Shaping a minibinder for an oligogalacturonate lyase domain protein

The target was an oligogalacturonate lyase domain-containing protein from Enterobacterales, possibly just one domain of it.

Target sequence: MTGSATVHGVANSDCTKLVGIEIAKSDWTPLNDWQIFHDFFHKGPHCRLLRVDLQTGESRRDPRRENWLGHPIYRPFDDNTVAFCHEGPHDLVDARMWMVNEDGSNVRKVKEHAEGESCTHEFWVPNGSALVYVSYLKGEQGRTVYSFNPDTGENRRGNENAGLFAPDE

The starting 84-residue minibinder: MKKSRKEVLKRVDKIVETADDEVIILIAEILFSELKMSVDEFLERYQERFKDNPELWELLLDFLIFNGHSEDDLKEVLEFMKRH

Modelled complex:
């Protein structure tokens, strides 16, 4: 029986839990060639979140999805909220950024993409009050910073002061 | 982190004894990224868990390739596998 490949593992803020992405072995391929990477990117491999409790040693898998998943990130100080992504080209992904509860329930979009929109560079504000990300439209030069409040569901447009929304903290 | 390297490793060592293969690989990523453990150090520490488990070796190689680890890291794993 062939297992799955695991990628993109991260710990929560106090290192008591891990979350990562498990890719079905049947969908996995070496990504050592641009054409192979491109084909994988458009394929949408079947992935699921893999969760580990470091205190008990117990693990749990979320339901498998029909998307390449990536970048799971625990919300600071709220282990019941995990942000993650659906990866793929912008014309095949109607929402890249998602959230899910610790028990796998309440899977939800952070932002529904407008036509030609891409959302990238997501990170949690250190106190966990918002997920910050960058949005841009295909063919346009401008990039817009937004913050998503997971408690209200509101996306707010950031100001032009990059220091307030700098991803590097 | 708030915990010493020794304390984190003690907790992880216990989990590795019983965790399934995919959890082992998730732990490896955390050890490489958070504790800056080298691939060679990881293999030396946990080689008994890999013994007689070719699927786990394959998963580790898949992980290293997928995440763009160096050719030297891959060679270390392959050489370690020969010693089993």
């Amino acid at each position: 029986m062939t297992g799955s490949a695991t990628v993109h593992g991260v710990a929560n803020s106090d290192c008591t839990k891990l979350v990562g992405i498990e890719i079905a072995k049947s969908d996995w391929t070496p990504l050592n060639d641009w054409q192979i990477f491109h084909d994988f990117f458009h394929k949408g491999p079947h992935c699921r979140l893999l969760r580990v409790d470091l205190q008990t040693g117990e693990s749990r898998r979320d339901p498998r999805r029909e998307n390449w998943l990536g970048h799971p990130i625990y919300r600071p100080f709220d282990d019941n909220t995990v942000a993650f992504c659906h990866e793929g080209p912008h014309d095949l992904v109607d929402a890249r950024m998602w959230m899910v509860n610790e028990d796998g329930s309440n899977v939800r979009k952070v932002k529904e993409h407008a036509e030609g929109e891409s959302c990238t560079h997501e990170f949690w504000v250190p106190n966990g009050s918002a997920l910050v990300y960058v949005s841009y439209l295909k063919g346009e030069q401008g990039r817009t910073v937004y913050s998503f409040n997971p408690d209200t569901g509101e996306n707010r447009r950031g100001n032009e002061n990059a220091g307030l929304f700098a991803p590097d903290e | 982190m708030k915990k010493s390297r020794k304390e984190v490793l003690k907790r992880v060592d216990k989990i590795v004894e019983t965790a399934d293969d995919e959890v082992i690989i998730l732990i490896a990523e955390i050890l490489f990224s958070e504790l800056k453990m080298s691939v060679d150090e990881f293999l030396e520490r946990y080689q008994e868990r890999f013994k007689d488990n070719p699927e786990l070796w394959e998963l580790l190689l898949d992980f290293l390739i997928f995440n763009g680890h160096s050719e030297d890291d891959l060679k270390e794993v392959l050489e370690f596998m020969k010693r089993h």

The site lay mostly on beta strands, where target Gly9, Val10, Leu18, Leu50 and Val52 formed a nonpolar surface. It also included target Lys25 and Arg61 and a loop carrying target Trp28. Whether binding rose or fell with each change was predicted by computation, as were the structures, and nothing was checked by measurement. Below, residues belong to the binder unless marked as the target's.

Trial 1 put phenylalanine in place of Arg11, methionine in place of Val23 and tyrosine in place of Glu29. Computed binding went down sharply. Val23 had rested on target Leu50 and Val52, and Glu29 had hydrogen-bonded to the backbone of target His8 and Gly9. Larger side chains may have crowded these strands, but no reliable pose emerged to show it.

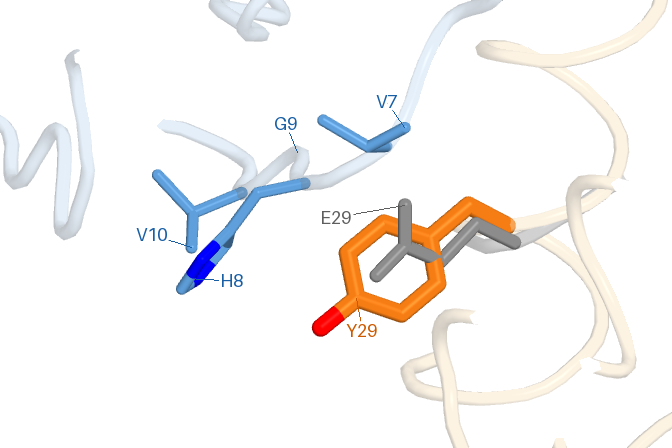
Tyrosine in place of Glu29 near target His8 and Gly9, with the old side chain gray, the new orange and the target blue. These views use one predicted model apiece and draw its polar contacts as dashes; the description keeps to bonds found in a majority of the models.

Trial 2 tried arginine in place of Lys2 and tyrosine in place of Phe66. The pair was predicted to be tolerated, but was not kept. The new ring stayed against target Val7 and Trp28 while trading target Leu31 for Ile23, apparently an even exchange.

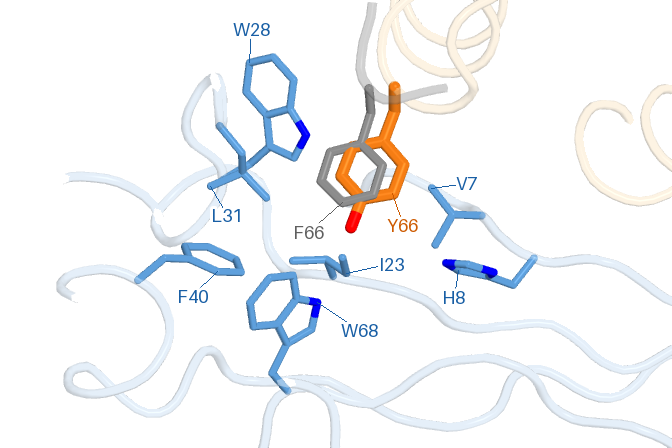
Tyrosine in place of Phe66, with target Val7, Ile23, Trp28 and Leu31.

With threonine in place of both Met1 and Leu26, trial 3 left computed binding about level, so the starting design stood. The shorter Thr26 reached less of the nonpolar surface and the binder shifted. New contacts, including Ile25 against target Trp28, may have compensated.

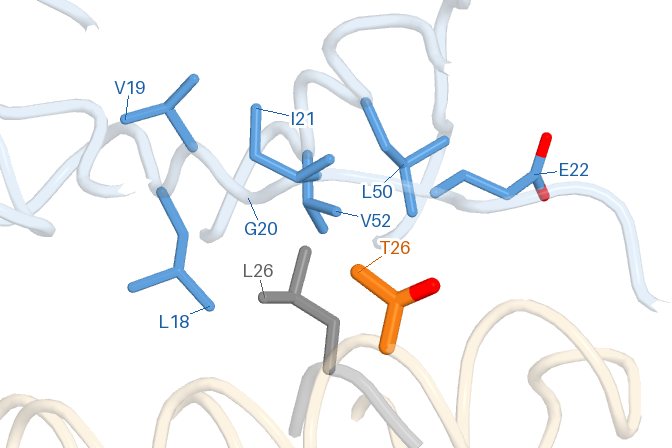
Threonine in place of Leu26, with target Leu18, Gly20 and Leu50.

Trial 4 combined glutamine in place of Met1, tyrosine in place of Glu58 and arginine in place of Phe63. Predicted binding hardly moved, and none was retained. Positions 58 and 62 lost their salt bridges to target Lys25, but Glu55 formed one, and Arg63 hydrogen-bonded to the backbone of target Thr6.

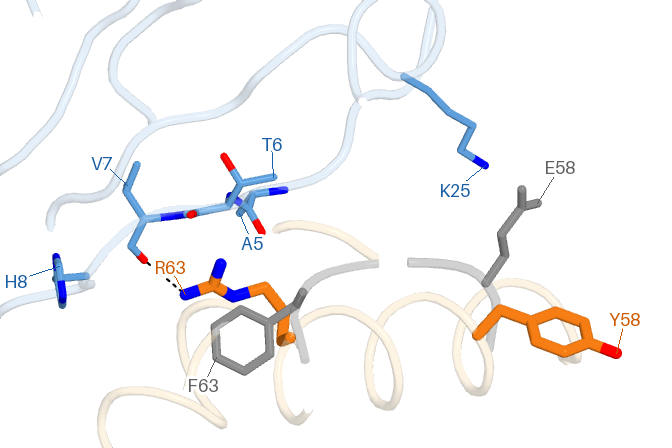
Arginine in place of Phe63 and tyrosine in place of Glu58, with target Thr6, Val7 and Lys25.

Trial 5, with arginine in place of Lys2 and valine in place of Ile30, was predicted to bind more tightly and became the best design so far. Valine, one carbon smaller, still met target Gly9, Val10 and Leu18, and position 2 still only grazed target Ser13. The contacts did not explain the gain.

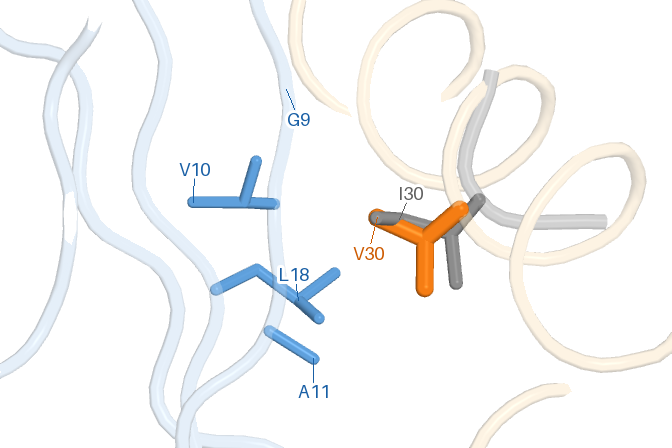
Valine in place of Ile30, with target Gly9, Val10 and Leu18.

Trial 6 put proline in place of Ile15 and asparagine in place of Asp62. Computed binding went down, and both were dropped. Proline preserved contact with target Leu54 and Gly57 but may have strained the first helix, while neutral Asn62 gave up the salt bridge to target Lys25.

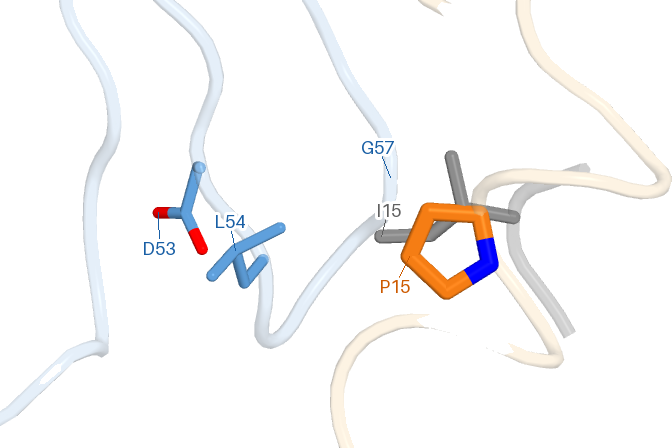
Proline in place of Ile15, with target Leu54 and Gly57.

Trial 7 paired glutamine in place of Glu34 with tyrosine in place of Phe66. This was predicted to be advantageous, and both were carried forward. Where glutamate had only brushed target Ala11, glutamine, whose amide can donate hydrogen bonds, bonded to its backbone. Tyr66 kept phenylalanine's partners and had been part of a neutral pair earlier, which hinted at Gln34 without isolating it.

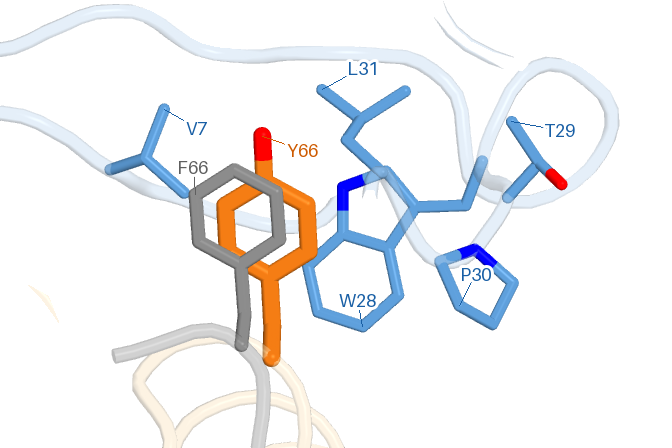
Tyrosine in place of Phe66, with target Val7, Trp28 and Leu31.

In trial 8, aspartate in place of Glu22 and asparagine in place of Asp62 were together predicted to be damaging and were discarded. Aspartate kept the salt bridge to target Arg61 but lost target Ser4 and Thr6, perhaps through its shorter reach. The bridges from Asp20 to target Arg61 and from position 62 to target Lys25 also disappeared.

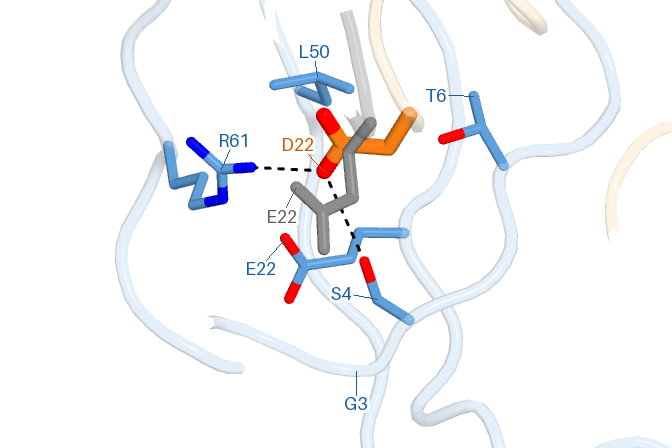
Aspartate in place of Glu22, with target Ser4, Thr6 and Arg61.

Trial 9 introduced threonine in place of Ser4 and asparagine in place of Asp20. The design was predicted to bind far more weakly and was set aside. Position 4 had no lasting target contact either way. Uncharged Asn20 lost the salt bridge to target Arg61, and Glu22 let go of target Ser4 and Thr6, suggesting that the bridge helped seat this end of the second helix.

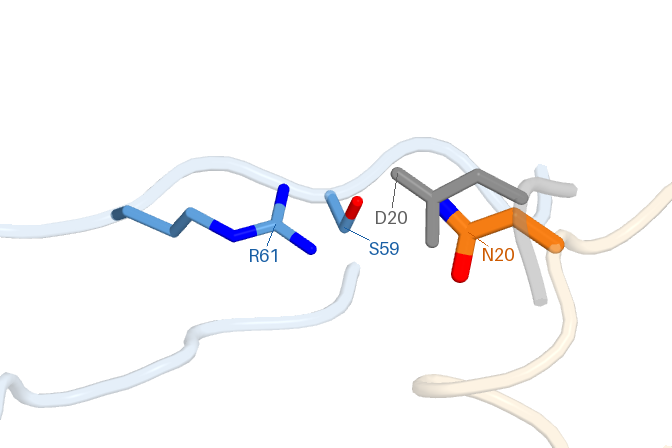
Asparagine in place of Asp20, with target Ser59 and Arg61.

Trial 10 used tryptophan in place of Arg11, phenylalanine in place of Leu26 and valine in place of Glu58. Computed binding fell, leaving the best design so far unchanged. Both rings touched more of the target, yet Glu22 lost its bonds to target Ser4, Thr6 and Arg61, and Val58 could not pair with target Lys25. Added bulk may have displaced useful polar contacts.

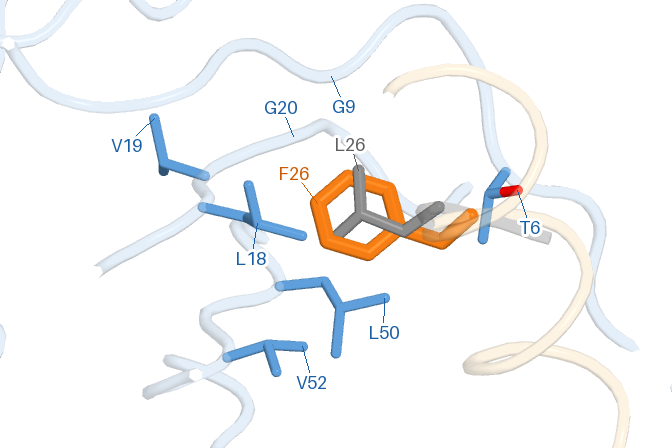
Phenylalanine in place of Leu26, with target Leu18, Leu50 and Val52.

Trial 11, with serine in place of Ile25 and methionine in place of Glu55, was predicted to bind more weakly and went no further. Methionine settled against target Met1, but the small serine scarcely reached target Thr6, where isoleucine had packed. Arg11 also lost target Cys15 and Leu54.

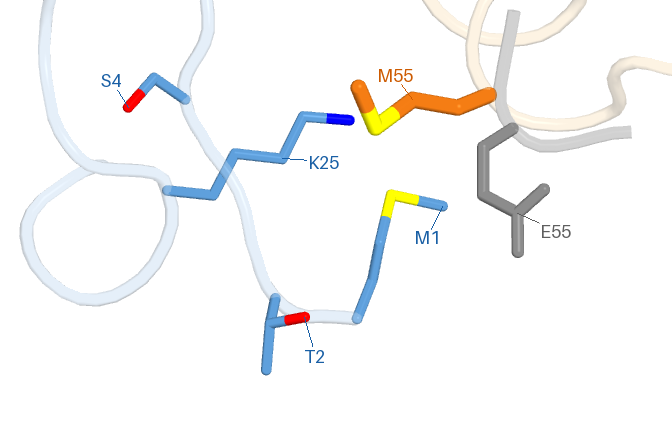
Methionine in place of Glu55 near target Met1, with the old binder overlaid on the new pose.

Trial 12 put arginine in place of Glu29 and isoleucine in place of Asp62. Computed binding went up, and both stayed. Arg29 held the backbone hydrogen bond to target Gly9 but not to target His8. Ile62 gave up the salt bridge to target Lys25 and lay against target Ala5 as well as Trp28, neighbours that plausibly suited a hydrophobic side chain. Nearby, Leu59 and Phe63 gained contacts with target Ala5 and Val7, respectively.

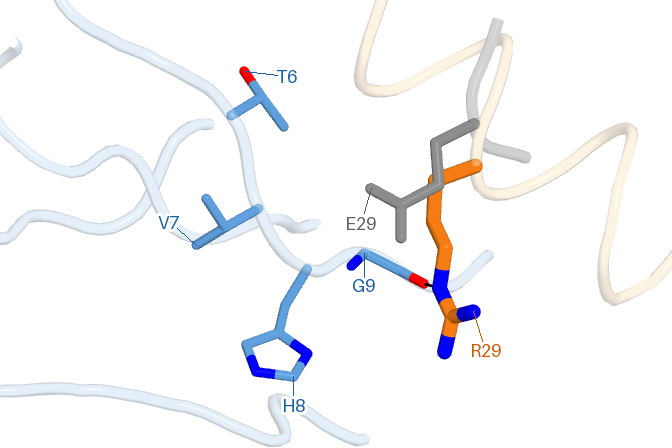
Arginine in place of Glu29, with target His8 and Gly9.

Trial 13 brought glutamate in place of Met1, tyrosine in place of Arg11 and alanine in place of Arg29. The set was predicted to be advantageous and was adopted. Tyrosine leaned on target Leu54 and Gln55, which arginine had only skimmed, while Glu1 left target Cys15. Ala29 still touched target Gly9, so a side-chain hydrogen bond there seemed dispensable.

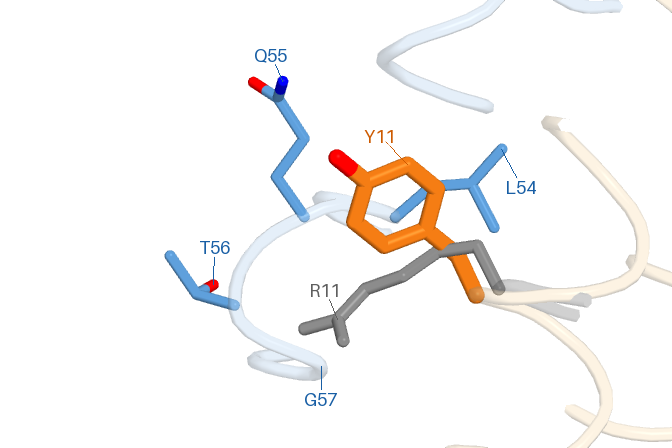
Tyrosine in place of Arg11, with target Leu54 and Gln55.

Trial 14 tested histidine in place of Tyr11, lysine in place of Glu22 and isoleucine in place of Val30. Computed binding went down, and the set was rejected. Lysine removed a like-charge pairing with the target's own Glu22, but forfeited the salt bridge to target Arg61. His11 lost most of tyrosine's packing, and Ile30 reversed an earlier substitution, so the cause may have been shared.

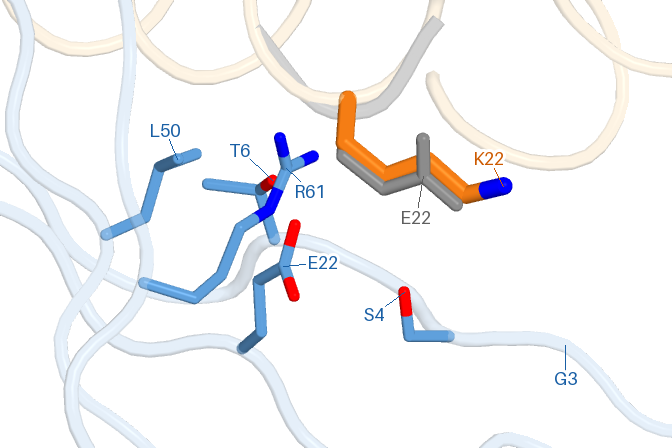
Lysine in place of binder Glu22, with target Ser4, Glu22 and Arg61.

Trial 15 combined tryptophan in place of Val8, threonine in place of Ile25 and isoleucine in place of Tyr66. It was predicted to be severely damaging and was not kept. Ile66 lost a hydrogen bond to target Trp68 and contact with target His8 and Ile23, and Thr25 hardly reached target Thr6. Trp8 met target Leu54 as Tyr11 lost it, possibly through competition for space.

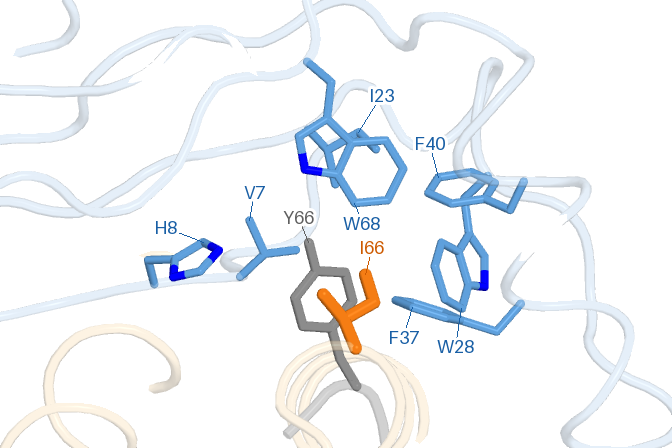
Isoleucine in place of Tyr66, with target Val7, Trp28 and Trp68.

In trial 16, asparagine in place of Tyr11 and methionine in place of Ile62 were predicted to be tolerated, without displacing the best design so far. Methionine maintained nonpolar contact with target Trp28. Asn11 only grazed target Leu54, suggesting that a ring there was not essential.

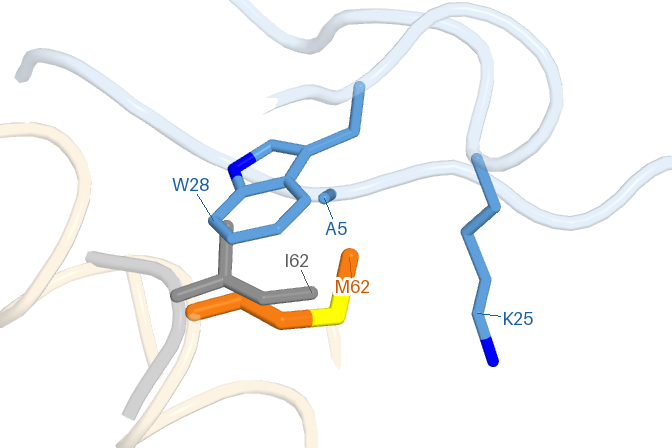
Methionine in place of Ile62, with target Ala5, Lys25 and Trp28.

The best design overall came from trial 13. It carried Glu1, Arg2, Tyr11, Ala29, Val30, Gln34, Ile62 and Tyr66, had a confidently modelled interface and was predicted to bind far more tightly than the start.

Final sequence: ERKSRKEVLKYVDKIVETADDEVIILIAAVLFSQLKMSVDEFLERYQERFKDNPELWELLLIFLIYNGHSEDDLKEVLEFMKRH

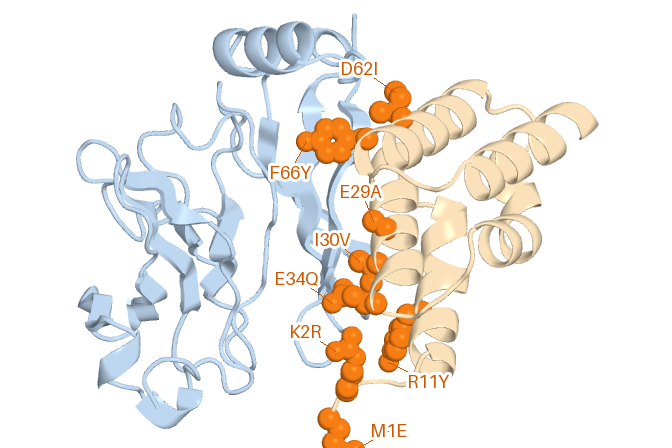
The final complex, with the target pale blue, the binder pale orange and the changed side chains as orange spheres.

Because substitutions always came in groups, the lessons for single positions are inferences. The predictions favored a second helix that covered the target's strands with small to medium nonpolar side chains (Val23, Ile25, Leu26, Ala29 and Val30). Polar anchors held its ends: acidic Asp20 and Glu22 at target Arg61, and the amide of Gln34 at target Ala11. Around target Trp28, they favored a hydrophobic residue at 62 and an aromatic one at 66, while positions 1 and 11 were more forgiving. They argued against neutralizing Asp20, shortening Glu22 or reversing its charge, small polar residues at 25, proline in the first helix, and adding several bulky side chains against the site at once.